# Mutations in a nanobody modelled against a HIT family protein

The target was a HIT family protein from Gammaproteobacteria.

Target sequence: MYNHEPKNYSCPFCRMSQNGISQENDIVYEADNVFACISLDHHENSGPTFLVVPKLHVENIYDITDELLSEVMKVAKSIAIQARELWDTDGITIWQHNEPSGSQDVWHLHVHVKCRFAGDNLYASKNIKTEDALRNSWARELRTHLSLSQEI

Starting nanobody (VHH), numbered sequentially along the chain: QVQLQESGGGSVQPGGSLTLSCAASGYTFSSYSMGWFRQAPGKENEGVAAITPFGGRTTYADSVKGRFTISRDNAKDTVYLRMNSLKPEDTAIYYCASGGWSILQAENVAYWGQGTQVTVSS

Co-folded model of the target and the binder:
Amino acid sequence: MYNHEPKNYSCPFCRMSQNGISQENDIVYEADNVFACISLDHHENSGPTFLVVPKLHVENIYDITDELLSEVMKVAKSIAIQARELWDTDGITIWQHNEPSGSQDVWHLHVHVKCRFAGDNLYASKNIKTEDALRNSWARELRTHLSLSQEI
Amino acid sequence: QVQLQESGGGSVQPGGSLTLSCAASGYTFSSYSMGWFRQAPGKENEGVAAITPFGGRTTYADSVKGRFTISRDNAKDTVYLRMNSLKPEDTAIYYCASGGWSILQAENVAYWGQGTQVTVSS
Repeated sequence: MYNHEPKNYSCPFCRMSQNGISQENDIVYEADNVFACISLDHHENSGPTFLVVPKLHVENIYDITDELLSEVMKVAKSIAIQARELWDTDGITIWQHNEPSGSQDVWHLHVHVKCRFAGDNLYASKNIKTEDALRNSWARELRTHLSLSQEI
Repeated sequence: QVQLQESGGGSVQPGGSLTLSCAASGYTFSSYSMGWFRQAPGKENEGVAAITPFGGRTTYADSVKGRFTISRDNAKDTVYLRMNSLKPEDTAIYYCASGGWSILQAENVAYWGQGTQVTVSS
């Protein structure tokens, strides 16, 4: 079985999507079927990670429809472009995890958009909790930038 | 208890130089951008210079380009502003700032220093 969600799962992304975008939360983008938020964690010496999430509760890449996956990936692309423009990153890494052996630990599909800089050594660096003040600053910067661009 | 403590302010004649320092503590300095703002009497707060934690990318206000240089030392948790060719219009209280990576807008600043006075007069 490739589905690992326990019965009566309290999905953090479903709860988050009901709150909507605001100046005081982690959500940086919201559309009809997709939202994006800043991760609670970042890799040491790397930039922020943004998560692009379908509003529909779907656990993994096996269960999502092609149409919704396309919407998710279009938003991920737009966030990658806007983050690169906003912070002049040296690169963007995109990944998505499925099943425990694929490093999934939240049972709702989310695409990671990771801001990269030369020499940050992402794959050997620790994933650490982002201090609240830094996370809030990063989220506000991108949220404001996205609202001005209207390219999503 | 986050602290940003500026030093190096003072009085200098036009054409002179000063270097400001800002020592940071109580947070993970190496993850934040650092910057300097200034507020002259009767004027709004102005972003002067900023430097990112990686790659040393710098941004300057047009009024100071070519005269001011921002730098940082992550091993000492310190940011510097070297100010050359100072003019009377550079007279202001200078504030150290810390935040995400686009901090030349005051609304993006997470932490502020207490300020240090720079006076440029004959």

All structures and binding effects described here were computed, and none was measured.

## V109Y

Binder residue V109, in CDR3, made only marginal contact with target R140. Replacing it with tyrosine had a strongly negative predicted effect. The variant could not be placed reliably on the target. The large ring may have disturbed the CDR3 loop, although no contacts were available to test this.

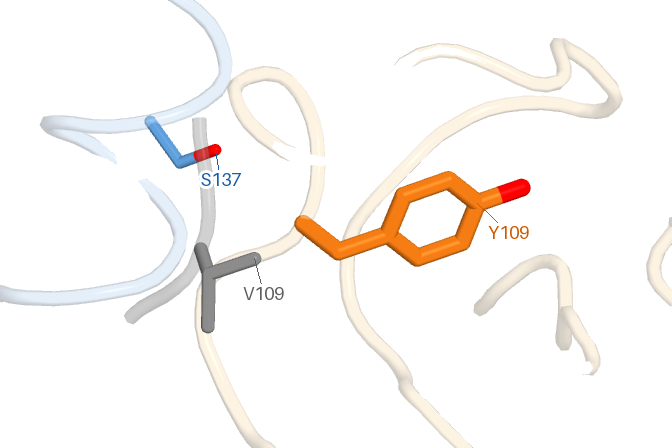
V109Y is shown near target S137, with the old side chain in gray, the new one in orange and target residues in blue. In every panel, a dashed line is a polar contact in that particular model; a bond that most other predictions lack is treated as absent in the text.

## R57K

In CDR2, R57 formed salt bridges with target D88 and D90, hydrogen-bonded to the D88 backbone and lay against D88 and F117. Lysine left predicted affinity essentially unchanged and was not adopted. K57 retained only the salt bridge to D88, suggesting that a positive charge beside this acidic patch mattered more than arginine's fuller network.

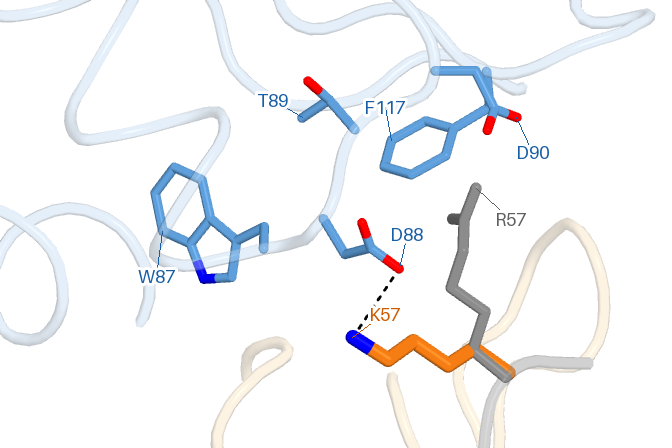
R57K is shown with target D88, D90 and F117.

## S31E/N108S

S31, in CDR1, grazed target H42, L134 and W138, while N108, in CDR3, rested against target E141. The double mutation was favored by the calculation and became the best design so far.

E31 hydrogen-bonded to H42. S108 stayed against E141, added a hydrogen bond to it and formed another, through its backbone, to target S137. Binder A110 also gained contact with target A133. Better polar pairing probably contributed, but neither mutation was tested alone, so the credit could not be divided.

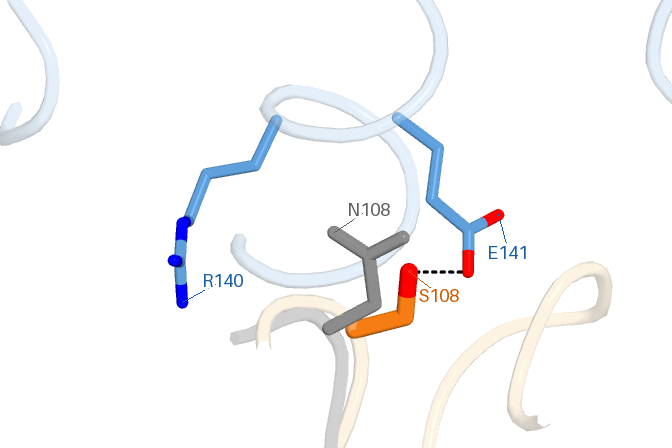
N108S is shown with target R140 and E141.

## Y111T

The CDR3 residue Y111 lay against A133 in a target helix. With threonine in its place, predicted binding was much weaker than for the best design so far. T111 made no persistent target contact, and binder Y32 moved against A133 without making up the loss. The short side chain probably could not supply the reach and broad surface of the ring.

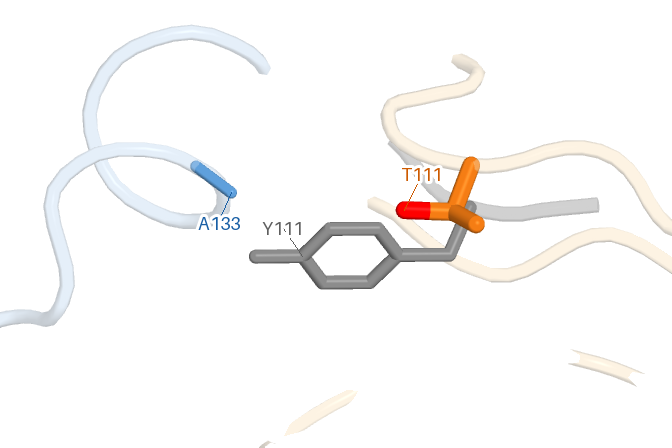
Y111T is shown with target A133.

## W101M

W101, in CDR3, sat among target G47, W87, F117 and W138, with its backbone hydrogen-bonded to E141. Predicted affinity rose when it became methionine, and this variant, which included S31E/N108S, became the best design so far.

M101 kept the backbone bond and all three aromatic neighbors, and touched P48 instead of G47. Binder F54 gained contact with G47, while binder A110 lost its contact with A133. A flexible nonpolar chain may have fitted this hydrophobic pocket more easily than the rigid indole.

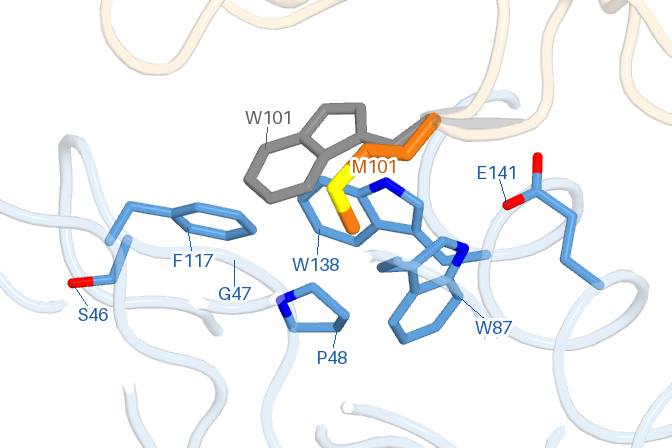
W101M is shown with target G47, P48, W87, F117, W138 and E141.

## G100E/Y111N

In CDR3, G100 lightly touched target L134, S137, W138 and E141, and Y111 covered A133. This pair of mutations was heavily disfavored by the calculation, and no dependable pose emerged. Glutamate may have crowded the helix and brought negative charge close to E141. However, replacing Y111 had already proved costly, so the effect could not be assigned to G100E.

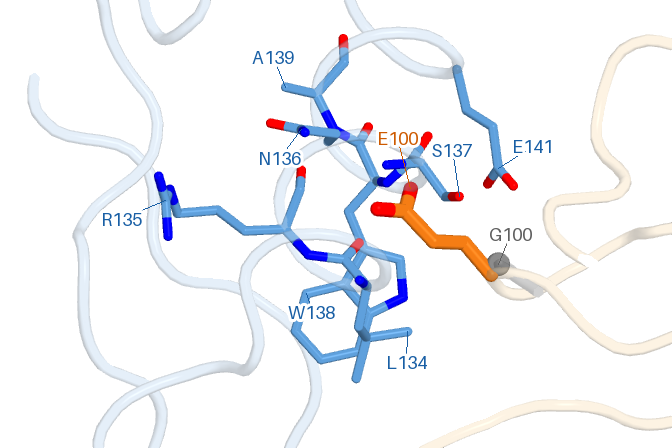
G100E, laid onto the earlier design's pose, is shown with target L134, S137, W138 and E141.

## F54T

The ring of F54, in CDR2, spanned target N45, S46, G47 and F117. The threonine variant was far inferior by the score. T54 reached only N45, and binder R57 lost its salt bridge with target D88. The ring therefore seemed both to cover this surface and to help hold CDR2 beside the acidic patch.

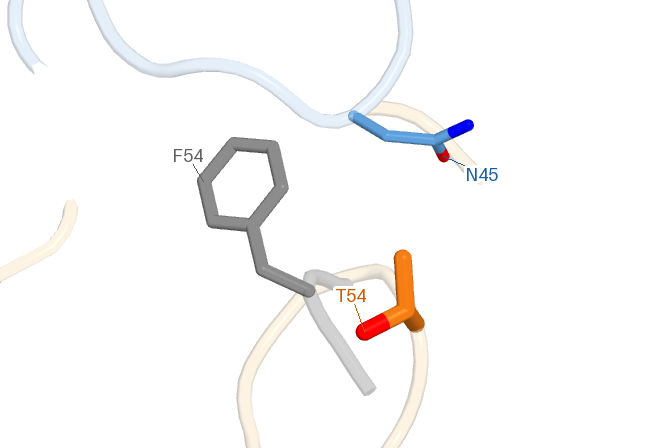
F54T is shown with target N45, with the old binder laid onto the new pose.

## R57Y

Binder R57 paired with target D88 and D90, bonded to the D88 backbone and touched F117. On mutation to tyrosine, predicted affinity fell sharply. Y57 still met F117 and hydrogen-bonded to D90, but both salt bridges and the backbone bond disappeared. Together with the tolerance of lysine, this suggested that a neutral hydrogen bond could not replace the positive charge.

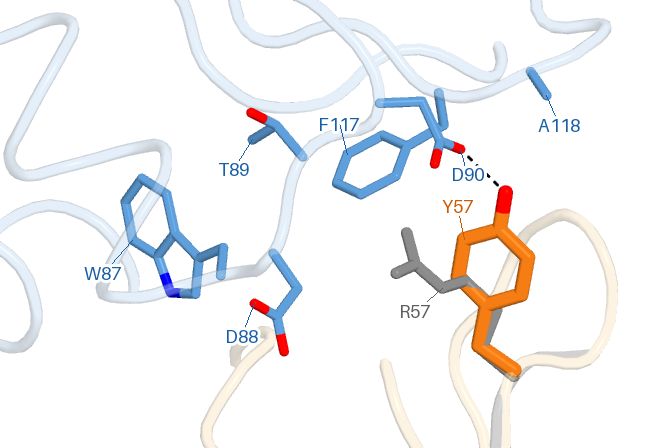
R57Y is shown with target D88, D90 and F117.

## Y111D

Binder Y111, whose target partner was A133, was changed to aspartate. The predicted effect was negative. Like threonine, D111 formed no lasting target contact, consistent with a short polar residue being a poor cover for the alanine methyl group. The contacts did not explain why aspartate cost less than threonine.

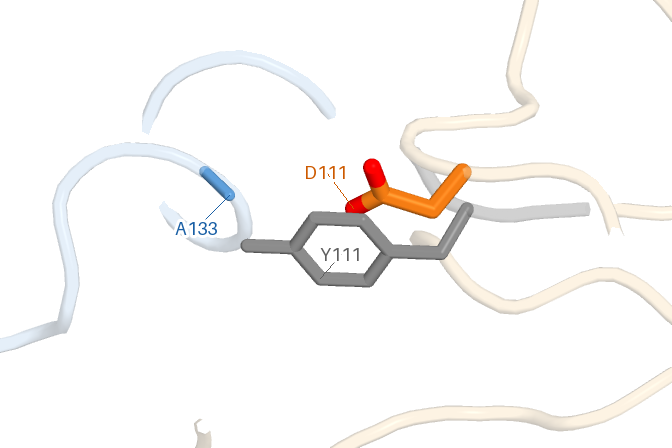
Y111D is shown with target A133.

## F54Y/G100Y

Tyrosine replaced both F54, which covered target N45, S46, G47 and F117, and G100, which skimmed the helix carrying L134, S137, W138 and E141. Predicted binding was far weaker, and the complex could not be modelled with confidence. A ring in place of glycine seemed the likelier source of crowding, but the added hydroxyl at position 54 could not be excluded.

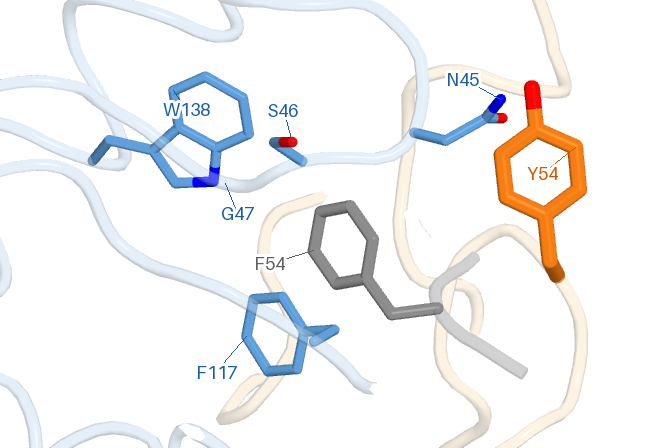
F54Y, laid onto the earlier design's pose, is shown with target N45, S46, G47 and F117.

## Y32R/F54P

Y32, in CDR1, hydrogen-bonded to target E131 and lay against E131 and L134, while F54 covered N45 to G47 and F117. The calculation strongly disfavored the variant and gave no trustworthy binding arrangement. Two aromatic contacts were removed at once, and proline may also have distorted CDR2. Whether arginine alone could have paired with E131 remained unknown.

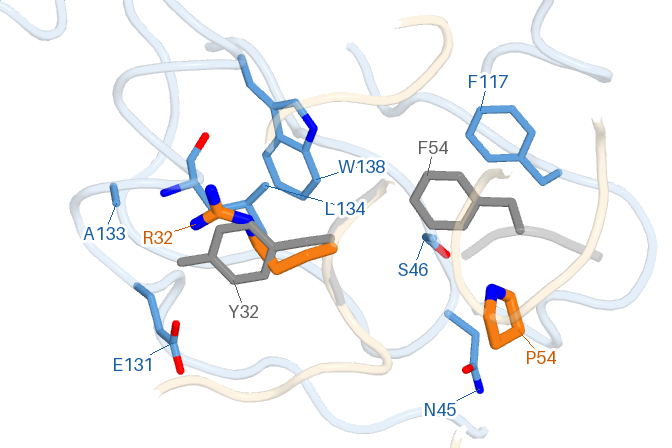
Y32R/F54P, laid onto the earlier design's pose, is shown with target N45, S46, F117, E131 and L134.

## M101V/S102Y

Binder M101 occupied the pocket formed by target P48, W87, F117 and W138. Its neighbor S102 rested on E141, and both backbones hydrogen-bonded to that glutamate. The double mutant was markedly inferior by the score and lacked a well-defined pose. Valine may have been too short for the pocket, or tyrosine too bulky beside E141, and either could have displaced the backbone.

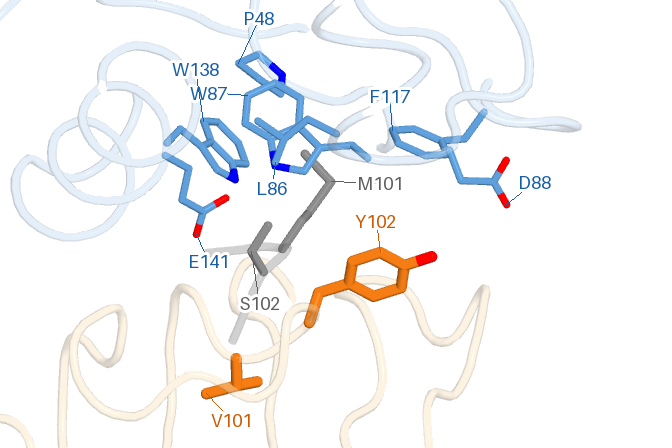
M101V/S102Y, laid onto the earlier design's pose, is shown with target P48, W87, F117, W138 and E141.

## M101G

Glycine removed the M101 side chain that had contacted target P48, W87, F117 and W138. Predicted affinity fell steeply. G101 only brushed W87, W138 and E141. Elsewhere in the binder, R57 lost contact with F117, S102 no longer rested on E141, and S108 lost its hydrogen bond to E141. A new backbone bond from binder G100 to target S137 did not compensate. These scattered losses suggested that filling the pocket also steadied the surrounding interface.

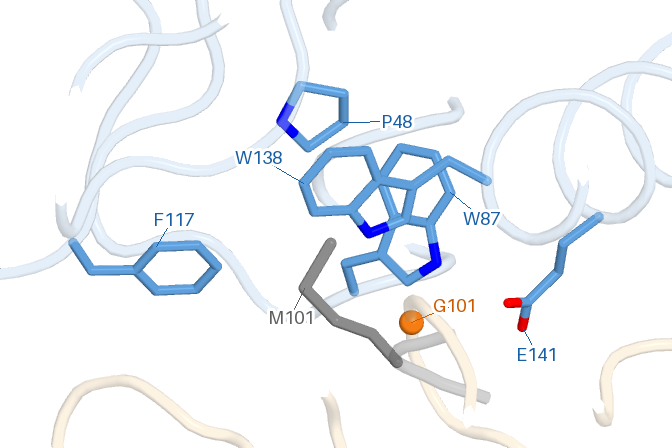
M101G is shown with target P48, W87, F117, W138 and E141.

## R57G

Binder R57, the partner of target D88, D90 and F117, was reduced to glycine. Predicted binding was weaker, and G57 held no stable target contact. This again pointed to the value of the positive charge. The loss was smaller than with tyrosine despite fewer contacts, so the ring may have carried a cost of its own.

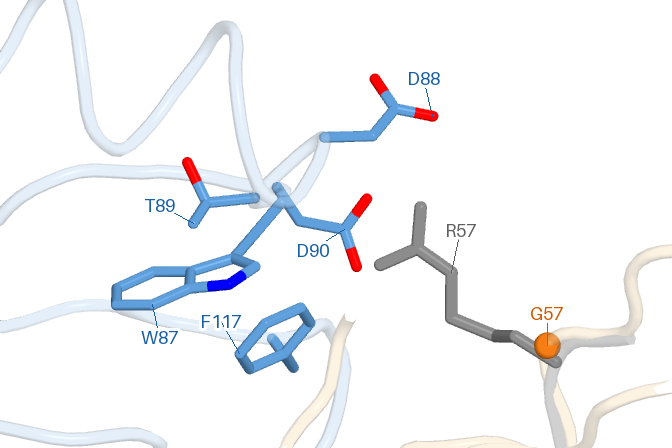
R57G is shown with target D88, D90 and F117.

## M101K

Lysine was substituted for binder M101, which lay among target P48, W87, F117 and W138 and bonded through its backbone to E141. The predicted effect was strongly negative, with no credible pose. Lysine is long and flexible like methionine, so the likely cause was the cost of burying a charge in a pocket that had accommodated two nonpolar residues.

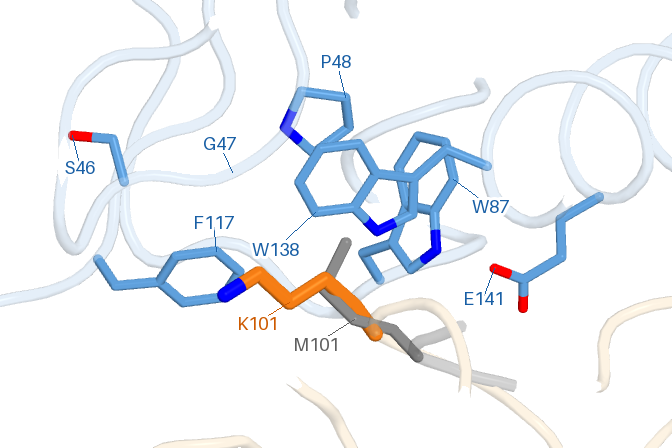
M101K is shown with target P48, W87, F117, W138 and E141.

## The resulting design and the target's preferences

The best design overall carried S31E/W101M/N108S. Its predicted binding was much stronger than that of the starting nanobody, and its interface was modelled with confidence.

Final sequence: QVQLQESGGGSVQPGGSLTLSCAASGYTFSEYSMGWFRQAPGKENEGVAAITPFGGRTTYADSVKGRFTISRDNAKDTVYLRMNSLKPEDTAIYYCASGGMSILQAESVAYWGQGTQVTVSS

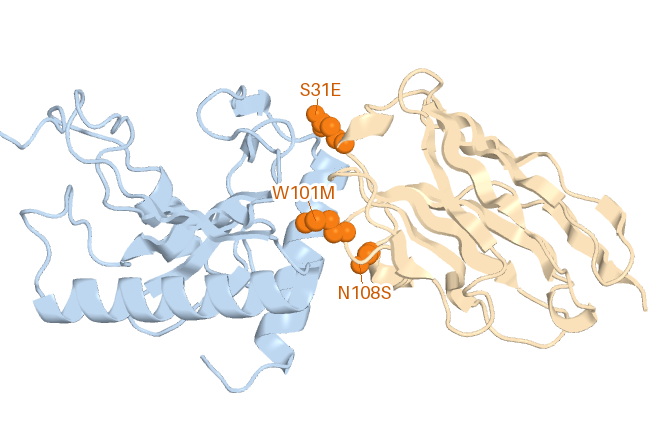
The whole final complex is shown with the target in pale blue, the binder in pale orange and the side chains that differ from the start as orange spheres.

The predictions favored a long, nonpolar side chain at binder position 101, in the pocket of target P48, W87, F117 and W138, with methionine ahead of tryptophan. Beside it, they favored phenylalanine at 54 over target N45 to G47 and F117, and a positive charge at 57, either arginine or lysine, facing target D88.

Along the target helix, the favored design placed Y111 on A133 and engaged R140 and E141 through the backbones of binder M101, S102 and E107 and through S108. In CDR1, T28 and Y32 hydrogen-bonded to target E131, although their individual importance was not established. E31 and S108 were supported only as a pair.

The calculations argued against emptying or charging the pocket at binder position 101, removing the charge at 57, exchanging the rings at 54 or 111 for short polar residues, and placing tyrosine at 109. Larger residues at 100 and 102 also appeared only in disfavored variants, but always with a second mutation, so keeping those positions small was the more tentative preference.